# Designing a nanobody against CbpM

The target is the chaperone modulatory protein CbpM from Betaproteobacteria.

Target sequence: MSRTPSTVVCEAVELIEGDALSVEQLARLCGVAPQWVLARVRDELLSATWRGGVCTFSATTVWRAQQMAAIERQFDADPALAALVADLSEELQRLRAELAYCRARGL

Starting nanobody, numbered sequentially along the chain: QVQLQESGGGLVQAGGSLRLSCVASGRISAMSVMVWFRQAPGKERKFVAAIHGDRIVYAESVKGRFTISRDNAKNTVHLQMNSLKPEDTAVYYCHSLDLLIREDYWGKGTQVTVSS

In silico complex, binder last:
Amino acid sequence: MSRTPSTVVCEAVELIEGDALSVEQLARLCGVAPQWVLARVRDELLSATWRGGVCTFSATTVWRAQQMAAIERQFDADPALAALVADLSEELQRLRAELAYCRARGL
Amino acid sequence: QVQLQESGGGLVQAGGSLRLSCVASGRISAMSVMVWFRQAPGKERKFVAAIHGDRIVYAESVKGRFTISRDNAKNTVHLQMNSLKPEDTAVYYCHSLDLLIREDYWGKGTQVTVSS
């Protein structure tokens, strides 16, 4: 189960100035090697921010990377398949949140 | 429950083509990711291609040679396999992953054999 967005954001702010995690921190949270993270950034499957030549990651990317790592393990999936599933899971999460908000407002 | 049945496998010479089909015996959700996997003898099952709506992904080893497509009206997914190579020899499995209900289904597989 992924962490709530607010919890992840709080950890990111506390860990790295400017709300970013390092490659090593993200790898540790996902249970993968730093090379795994860098390969997914190279292949444009994970988003990174470059600040002064340093590659950093948002708290939102932590959740996505954790999902991708889990999917790759569960299904022995190619990174491209893991990314597709992560995209769809993110869409489902957003739609469920929107639906809950709409129901709370009587829409 | 959904049951998946693959067809279209067979023996083909290198450079040839085959078209695999996967038919579901129940309604597959439009939210399902439909996936082809393959398993060569003595090896682990490997991803080949996946489709969800307009989103399509391929394993690097098959890009440019294989095309996945989905016909929702017929509850069918296809894998067009061109320029076949001996290393494409495997049992090909259809897989349905429903992310909304966290359920997945596997077909029984269809044999593809590519001779030199």

All structures and binding effects described here come from computation, and none has been measured.

## The three binding loops

Problem: Round 1 makes the substitution L100→G in the binder's CDR3. What does removing this side chain do?

Solution: It is predicted to impair binding. The backbone of L100 hydrogen-bonds to target R96, whereas the glycine variant has no reliable modelled placement. Glycine could make the same bond, so the cost may lie in a more flexible loop or lost hydrophobic bulk.

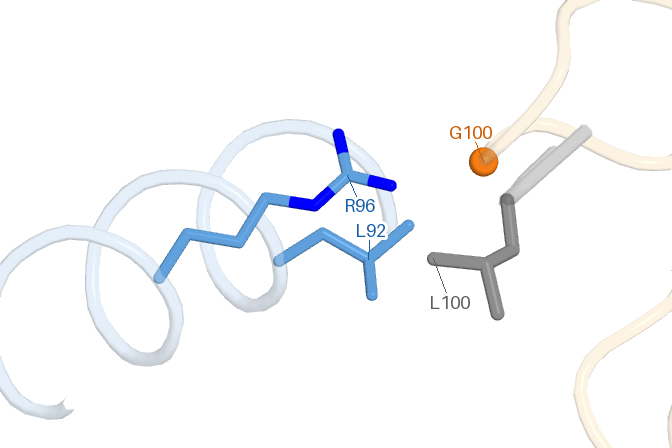
L100→G beside target L92 and R96, with the old side chain gray, the new one orange and target residues blue. Here and below, any dashes link polar atoms that lie close in one sampled model; the text follows the consensus of the predictions, so the two can differ.

Problem: Round 2 tries R55→A in CDR2. Can alanine stand in for arginine?

Solution: The change is predicted to impair binding severely. R55 packs against target L84 and forms salt bridges with target D87 and E91. Alanine has neither the reach nor the charge for this, which probably explains why no dependable complex emerges.

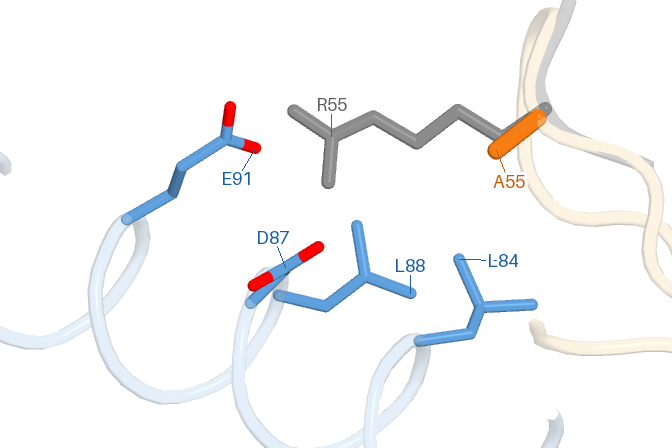
R55→A, overlaid on the earlier pose, with target L84, D87, L88 and E91.

Problem: How does V33→K, in CDR1, fare in round 3?

Solution: Lysine is predicted to impair binding greatly. V33 only grazes target L84 and L88, yet replacing it leaves the binder's position uncertain. A charged group is likely costly to bury beside these leucines.

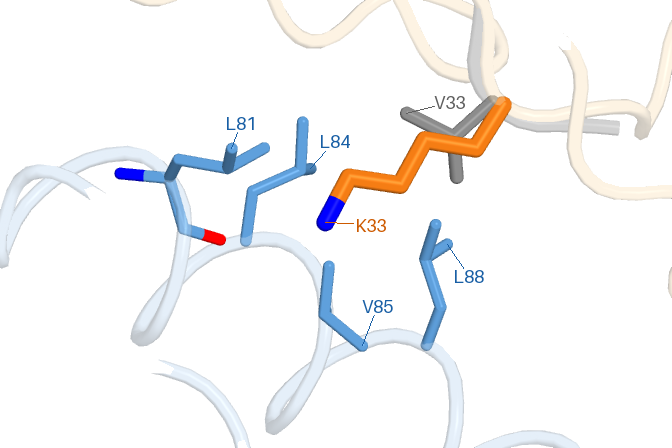
V33→K, overlaid on the earlier pose, with target L81, L84, V85 and L88.

Problem: Round 4 tests R55→H in CDR2. What happens with histidine here?

Solution: This substitution is predicted to impair binding sharply, and the model finds no convincing arrangement. Histidine is shorter than arginine and mostly uncharged at neutral pH, so it is unlikely to reproduce the salt bridges to target D87 and E91.

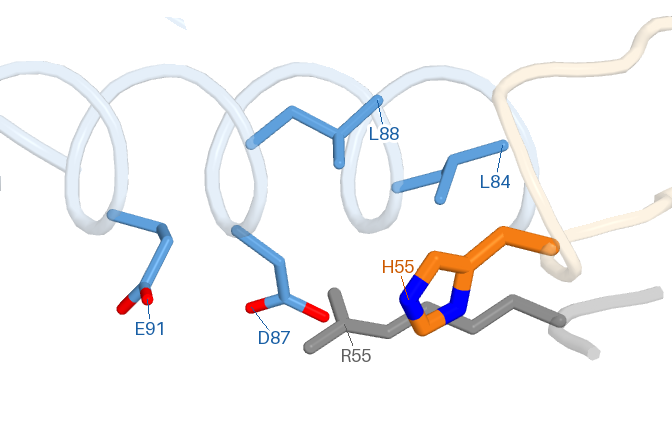
R55→H with target L84, D87, L88 and E91.

## CDR3 and the neighbouring loops

Problem: What follows in round 5 when D104→T removes a negative charge from CDR3?

Solution: Predicted binding stays about the same. D104 brushes target F75, while threonine makes no consistent target contact. Elsewhere, binder K46 gains a salt bridge to target D76, with no net benefit. The substitution is not kept.

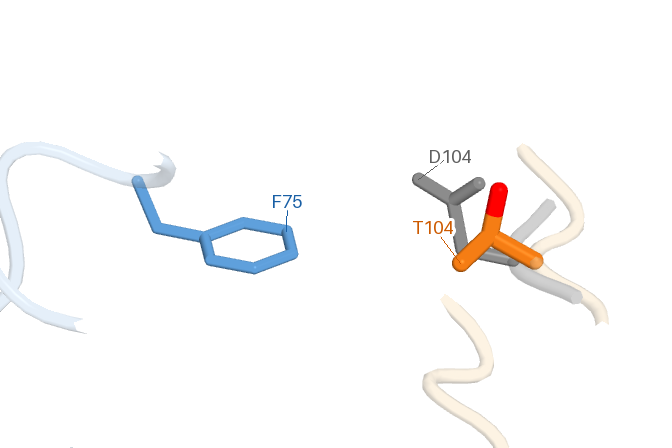
D104→T with target F75.

Problem: Round 6 puts a negative charge into CDR3 with L97→D. What is the effect?

Solution: Aspartate is predicted to impair binding heavily. L97 rests against the ring of target F75, and the variant cannot be placed with confidence. A carboxylate prefers water and is probably a poor partner for that nonpolar surface.

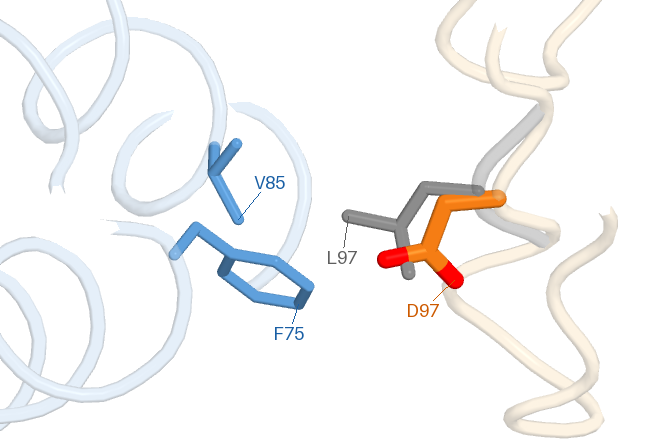
L97→D, overlaid on the earlier pose, with target F75 and V85.

Problem: Round 7 tries L100→V in CDR3. How does valine compare with leucine?

Solution: It is predicted to leave binding essentially unchanged. The backbone hydrogen bond to target R96 gives way to packing against target L92. Together with the glycine result, this suggests that a modest hydrophobic side chain matters more than that particular bond. L100 stays.

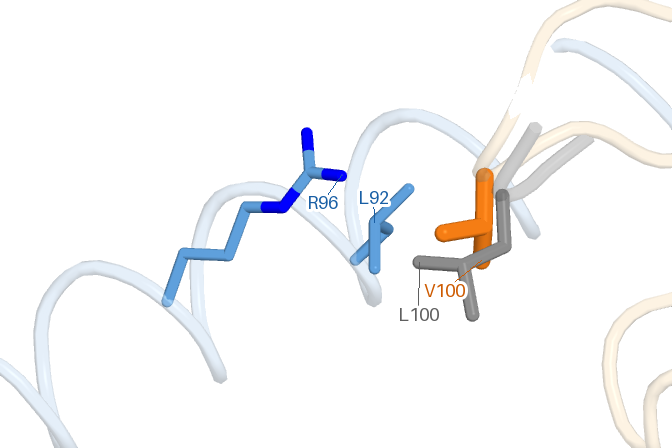
L100→V with target L92 and R96.

Problem: Round 8 combines V33→E/H52→F/R55→T across CDR1 and CDR2. How does the set perform?

Solution: Together they are predicted to impair binding drastically, and no trustworthy pose results. Glutamate puts a charge where V33 skims target L84 and L88, phenylalanine changes the ring that H52 lays against target L88, and threonine cannot make the salt bridges of R55. Their separate effects cannot be read from this round.

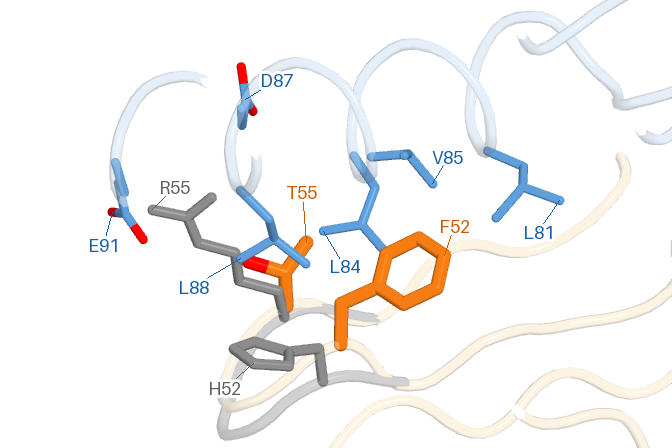
R55→T and H52→F, overlaid on the earlier pose, with target L81, L84, V85, D87, L88 and E91.

Problem: What comes of R55→G/L100→Y/D104→L, spanning CDR2 and CDR3, in round 9?

Solution: The trio is predicted to impair binding badly, leaving the complex ill-defined. Losing R55 and its contacts with target L84, D87 and E91 could be enough, given rounds 2 and 4. That makes it hard to judge tyrosine at the position bonded to target R96, or leucine at the one near target F75.

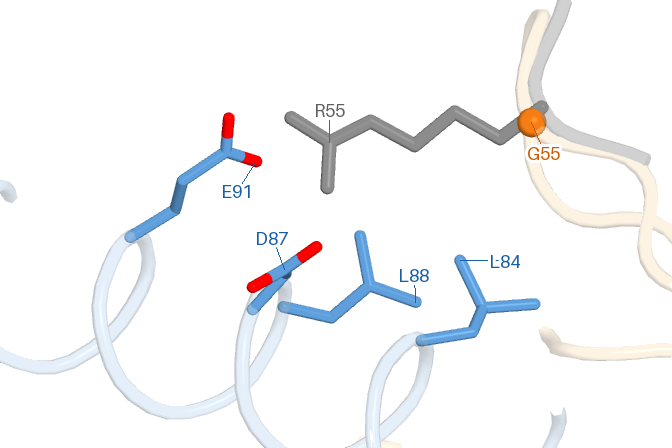
R55→G, overlaid on the earlier pose, with target L84, D87, L88 and E91.

## Along CDR3

Problem: Round 10 makes H95→L at the base of the binder's CDR3. What does leucine do here?

Solution: Leucine is predicted to improve binding. Histidine makes only glancing contact with target F75, but leucine packs against it, as binder F37 and W106 now also do. Binder L100 gains contact with target L92, while binder V57 loses target L84. Replacing a polar ring seems to complete a hydrophobic pocket around F75, and this becomes the best design so far.

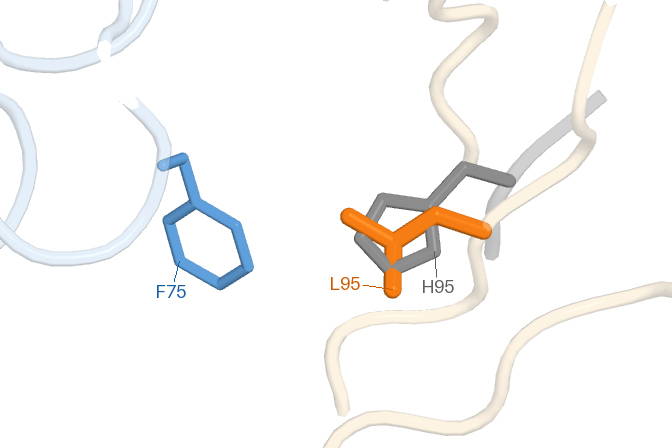
Binder H95→L with target F75.

Problem: Does R102→N, in CDR3, make a difference in round 11?

Solution: Hardly any change in binding is predicted. R102 only just reaches target Q67, and asparagine has no lasting target contact. This arginine appears peripheral, unlike R55. The substitution is not carried forward from this round.

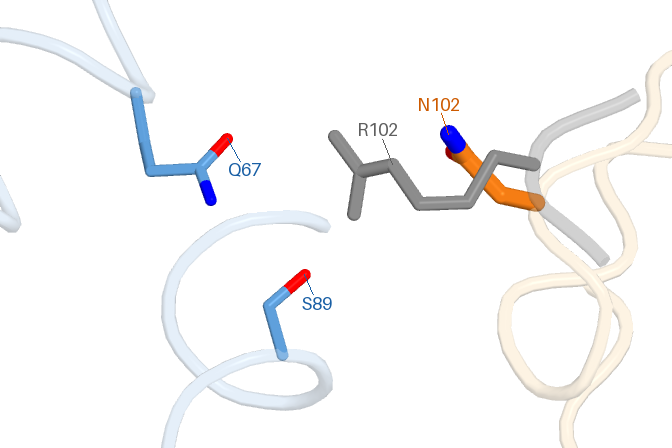
R102→N with target Q67 and S89.

Problem: Round 12 introduces L99→E in CDR3. How does the interface respond?

Solution: Glutamate is predicted to impair binding by a wide margin. L99 lies against target L88, and the variant has no credible modelled fit. As at positions 33 and 97, the likely cause is a charge facing a hydrophobic surface.

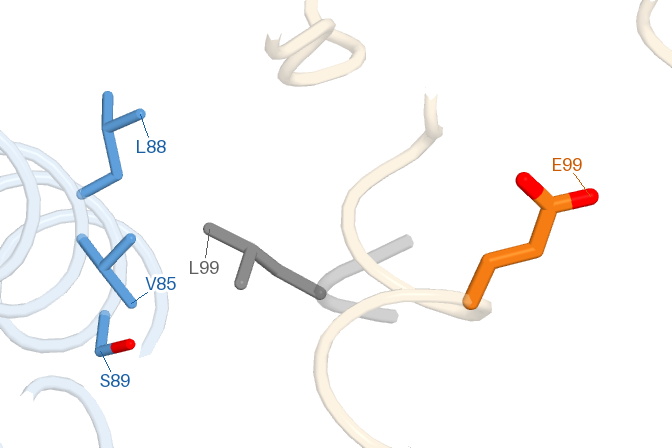
L99→E, overlaid on the earlier pose, with target V85, L88 and S89.

Problem: Round 13 changes CDR3 with I101→F/R102→N/D104→Q. What is the combined effect?

Solution: The combination is predicted to improve binding and becomes the best design so far. Neither residue at 101 touches the target consistently, and N102 drops the faint contact with target Q67. D104, which now packs against target F75, becomes a glutamine that only brushes target Q74 and F75. Binder M31 gains contact with target L92 as binder L100 loses it.

These contacts do not explain the gain. R102→N alone is neutral, which points to the other substitutions or to their interplay, without singling one out.

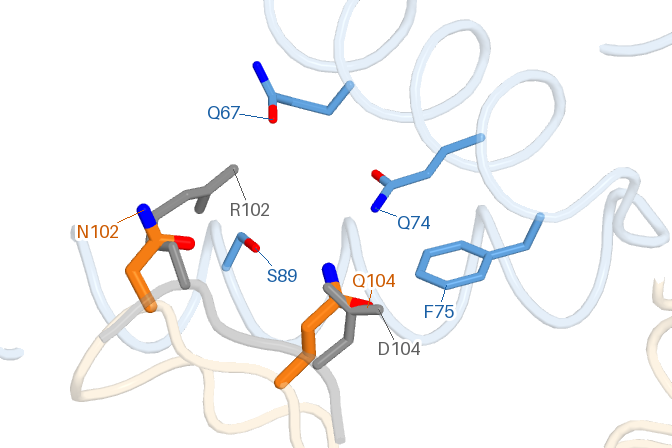
D104→Q and R102→N with target Q67, Q74, F75 and S89.

## CDR2 and CDR3

Problem: Round 14 applies R55→T alone, in CDR2 of the best design so far. What results?

Solution: Threonine is predicted to impair binding steeply. In this design R55 packs against target L84 and pairs with target D87, and without it the model cannot settle on a complex. A short, neutral side chain presumably cannot do either job as well.

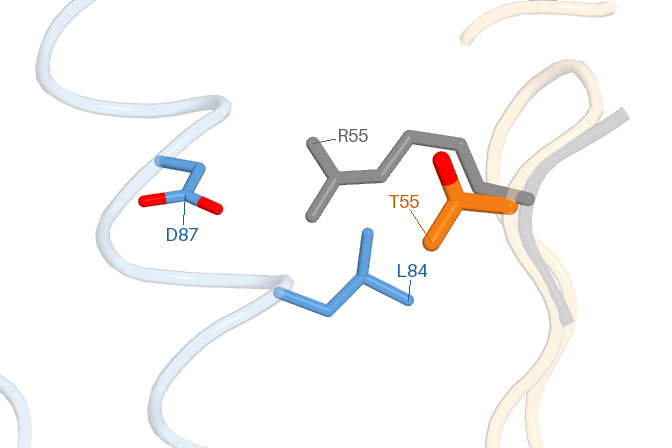
R55→T, overlaid on the earlier pose, with target L84 and D87.

Problem: How do the CDR3 substitutions L95→F/L97→H/L99→F fare in round 15?

Solution: They are predicted to impair binding severely, with no secure placement for the binder. Binder L95 and L97 pack against target F75, and binder L99 against target V85 and L88. Three rigid rings may fit poorly where leucines sit, and histidine adds polarity, but no single substitution can be blamed.

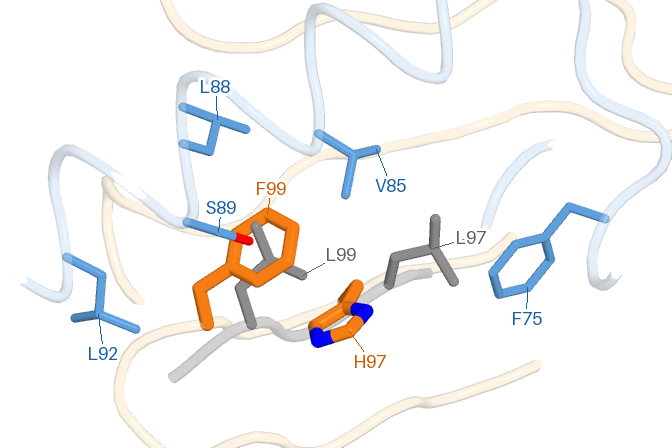
L99→F and L97→H with target F75, V85, L88, S89 and L92.

Problem: Round 16 tries R55→F in CDR2. What does a large hydrophobic side chain do here?

Solution: Phenylalanine is predicted to impair binding greatly, and the pose becomes uncertain. It could in principle cover target L84, but it cannot replace the salt bridge to target D87. Every replacement tried at 55 lacks arginine's long reach and dependable positive charge, which suggests that bulk alone is insufficient.

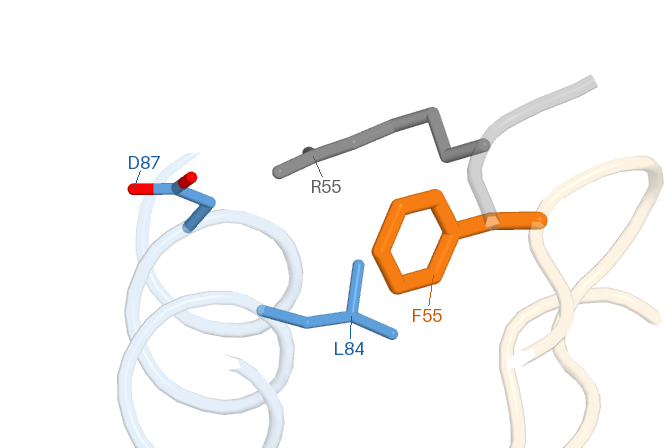
R55→F with target L84 and D87.

## CDR1

Problem: What happens in round 17 when M31→W places tryptophan in CDR1?

Solution: Tryptophan is predicted to improve binding. Methionine packs against target L88 and L92, and the broader ring keeps both while reaching target E91 and L95. Binder R55 also regains its salt bridge to target E91. Covering more of this largely hydrophobic helix face plausibly explains the gain, and the variant becomes the best design so far.

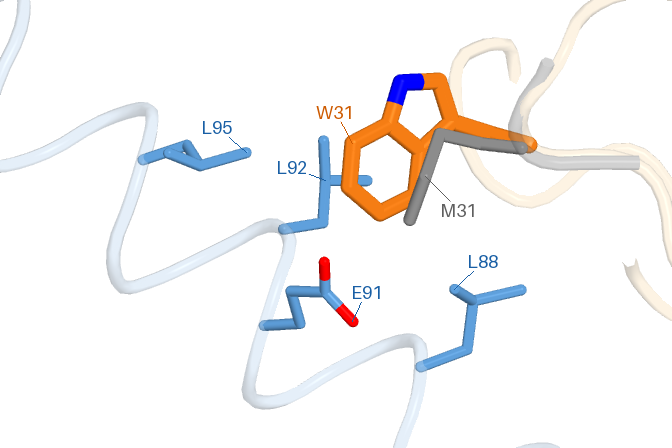
M31→W with target L88, E91, L92 and L95.

Problem: Round 18 tests V33→N in CDR1. How does a small, uncharged polar residue behave?

Solution: Asparagine is predicted to impair binding sharply. V33 lightly touches target L84, V85 and L88, while the variant yields no reliable complex. An amide would find few hydrogen-bond partners among those side chains, so polarity seems costly here even without a charge.

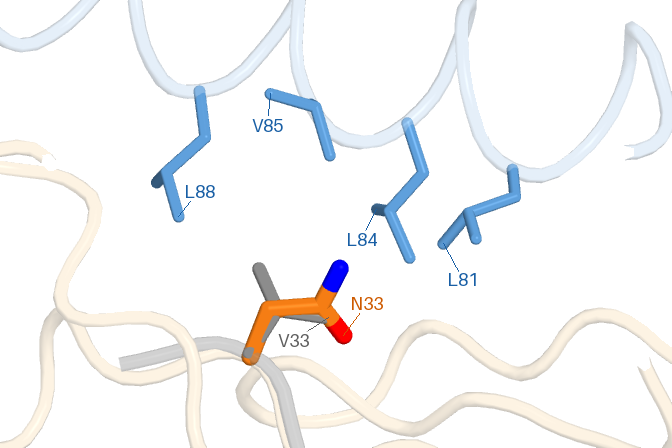
V33→N, overlaid on the earlier pose, with target L81, L84, V85 and L88.

Problem: Round 19 makes V33→I in CDR1. What does one extra carbon do?

Solution: Binding is predicted to remain much as it is. Isoleucine turns the light contacts with target L84, V85 and L88 into full packing. Binder F37 also gains target L81, binder L99 gains target V8, and binder N102 gains target T7. Additional contacts evidently need not add predicted strength, and V33 stays.

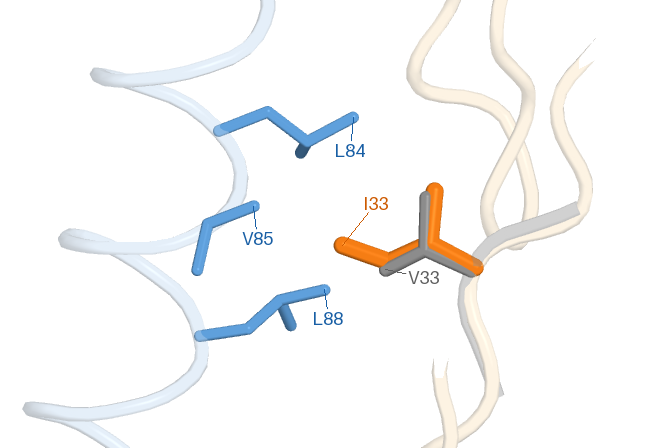
V33→I with target L84, V85 and L88, the earlier binder overlaid on the new pose.

## The whole interface

The best design overall comes from round 17 and carries M31→W/H95→L/I101→F/R102→N/D104→Q. It is predicted to bind far better than the starting nanobody, although its modelled interface is only moderately certain.

Final sequence: QVQLQESGGGLVQAGGSLRLSCVASGRISAWSVMVWFRQAPGKERKFVAAIHGDRIVYAESVKGRFTISRDNAKNTVHLQMNSLKPEDTAVYYCLSLDLLFNEQYWGKGTQVTVSS

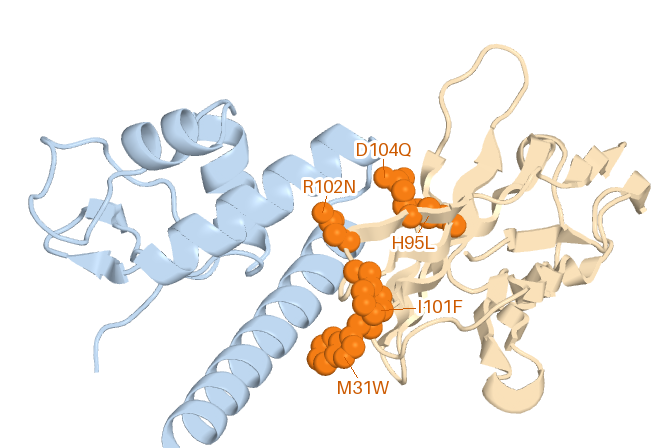
The final complex, with the target pale blue, the binder pale orange and the side chains that differ from the start as orange spheres.

The predictions favor a binder that covers two hydrophobic areas of CbpM. One is target F75, enclosed by binder F37, L95, L97 and W106, where leucine at 95 does better than histidine. The other is the helix face running from target A80 to L95. There, binder V35 and F47 meet target L81, binder V57 meets target A80, binder H52 meets target L88, and binder L99 meets target V85 and L88. At the far end, tryptophan at 31 is favored over methionine.

Beside this face, the predictions favor arginine at 55, which lies across target L84 and reaches the acidic pair D87 and E91, pairing with E91 in the final model. Positions 33 and 100 suit aliphatic side chains: valine or isoleucine at 33, and leucine or valine at 100, near target L92 and R96. Positions 102 and 104 tolerate neutral polar residues.

The changes the predictions disfavor are replacing R55, putting a charged or polar residue at 33, placing an acid at 97 or 99, using glycine at 100, and exchanging the leucines at 95, 97 and 99 for rings all at once.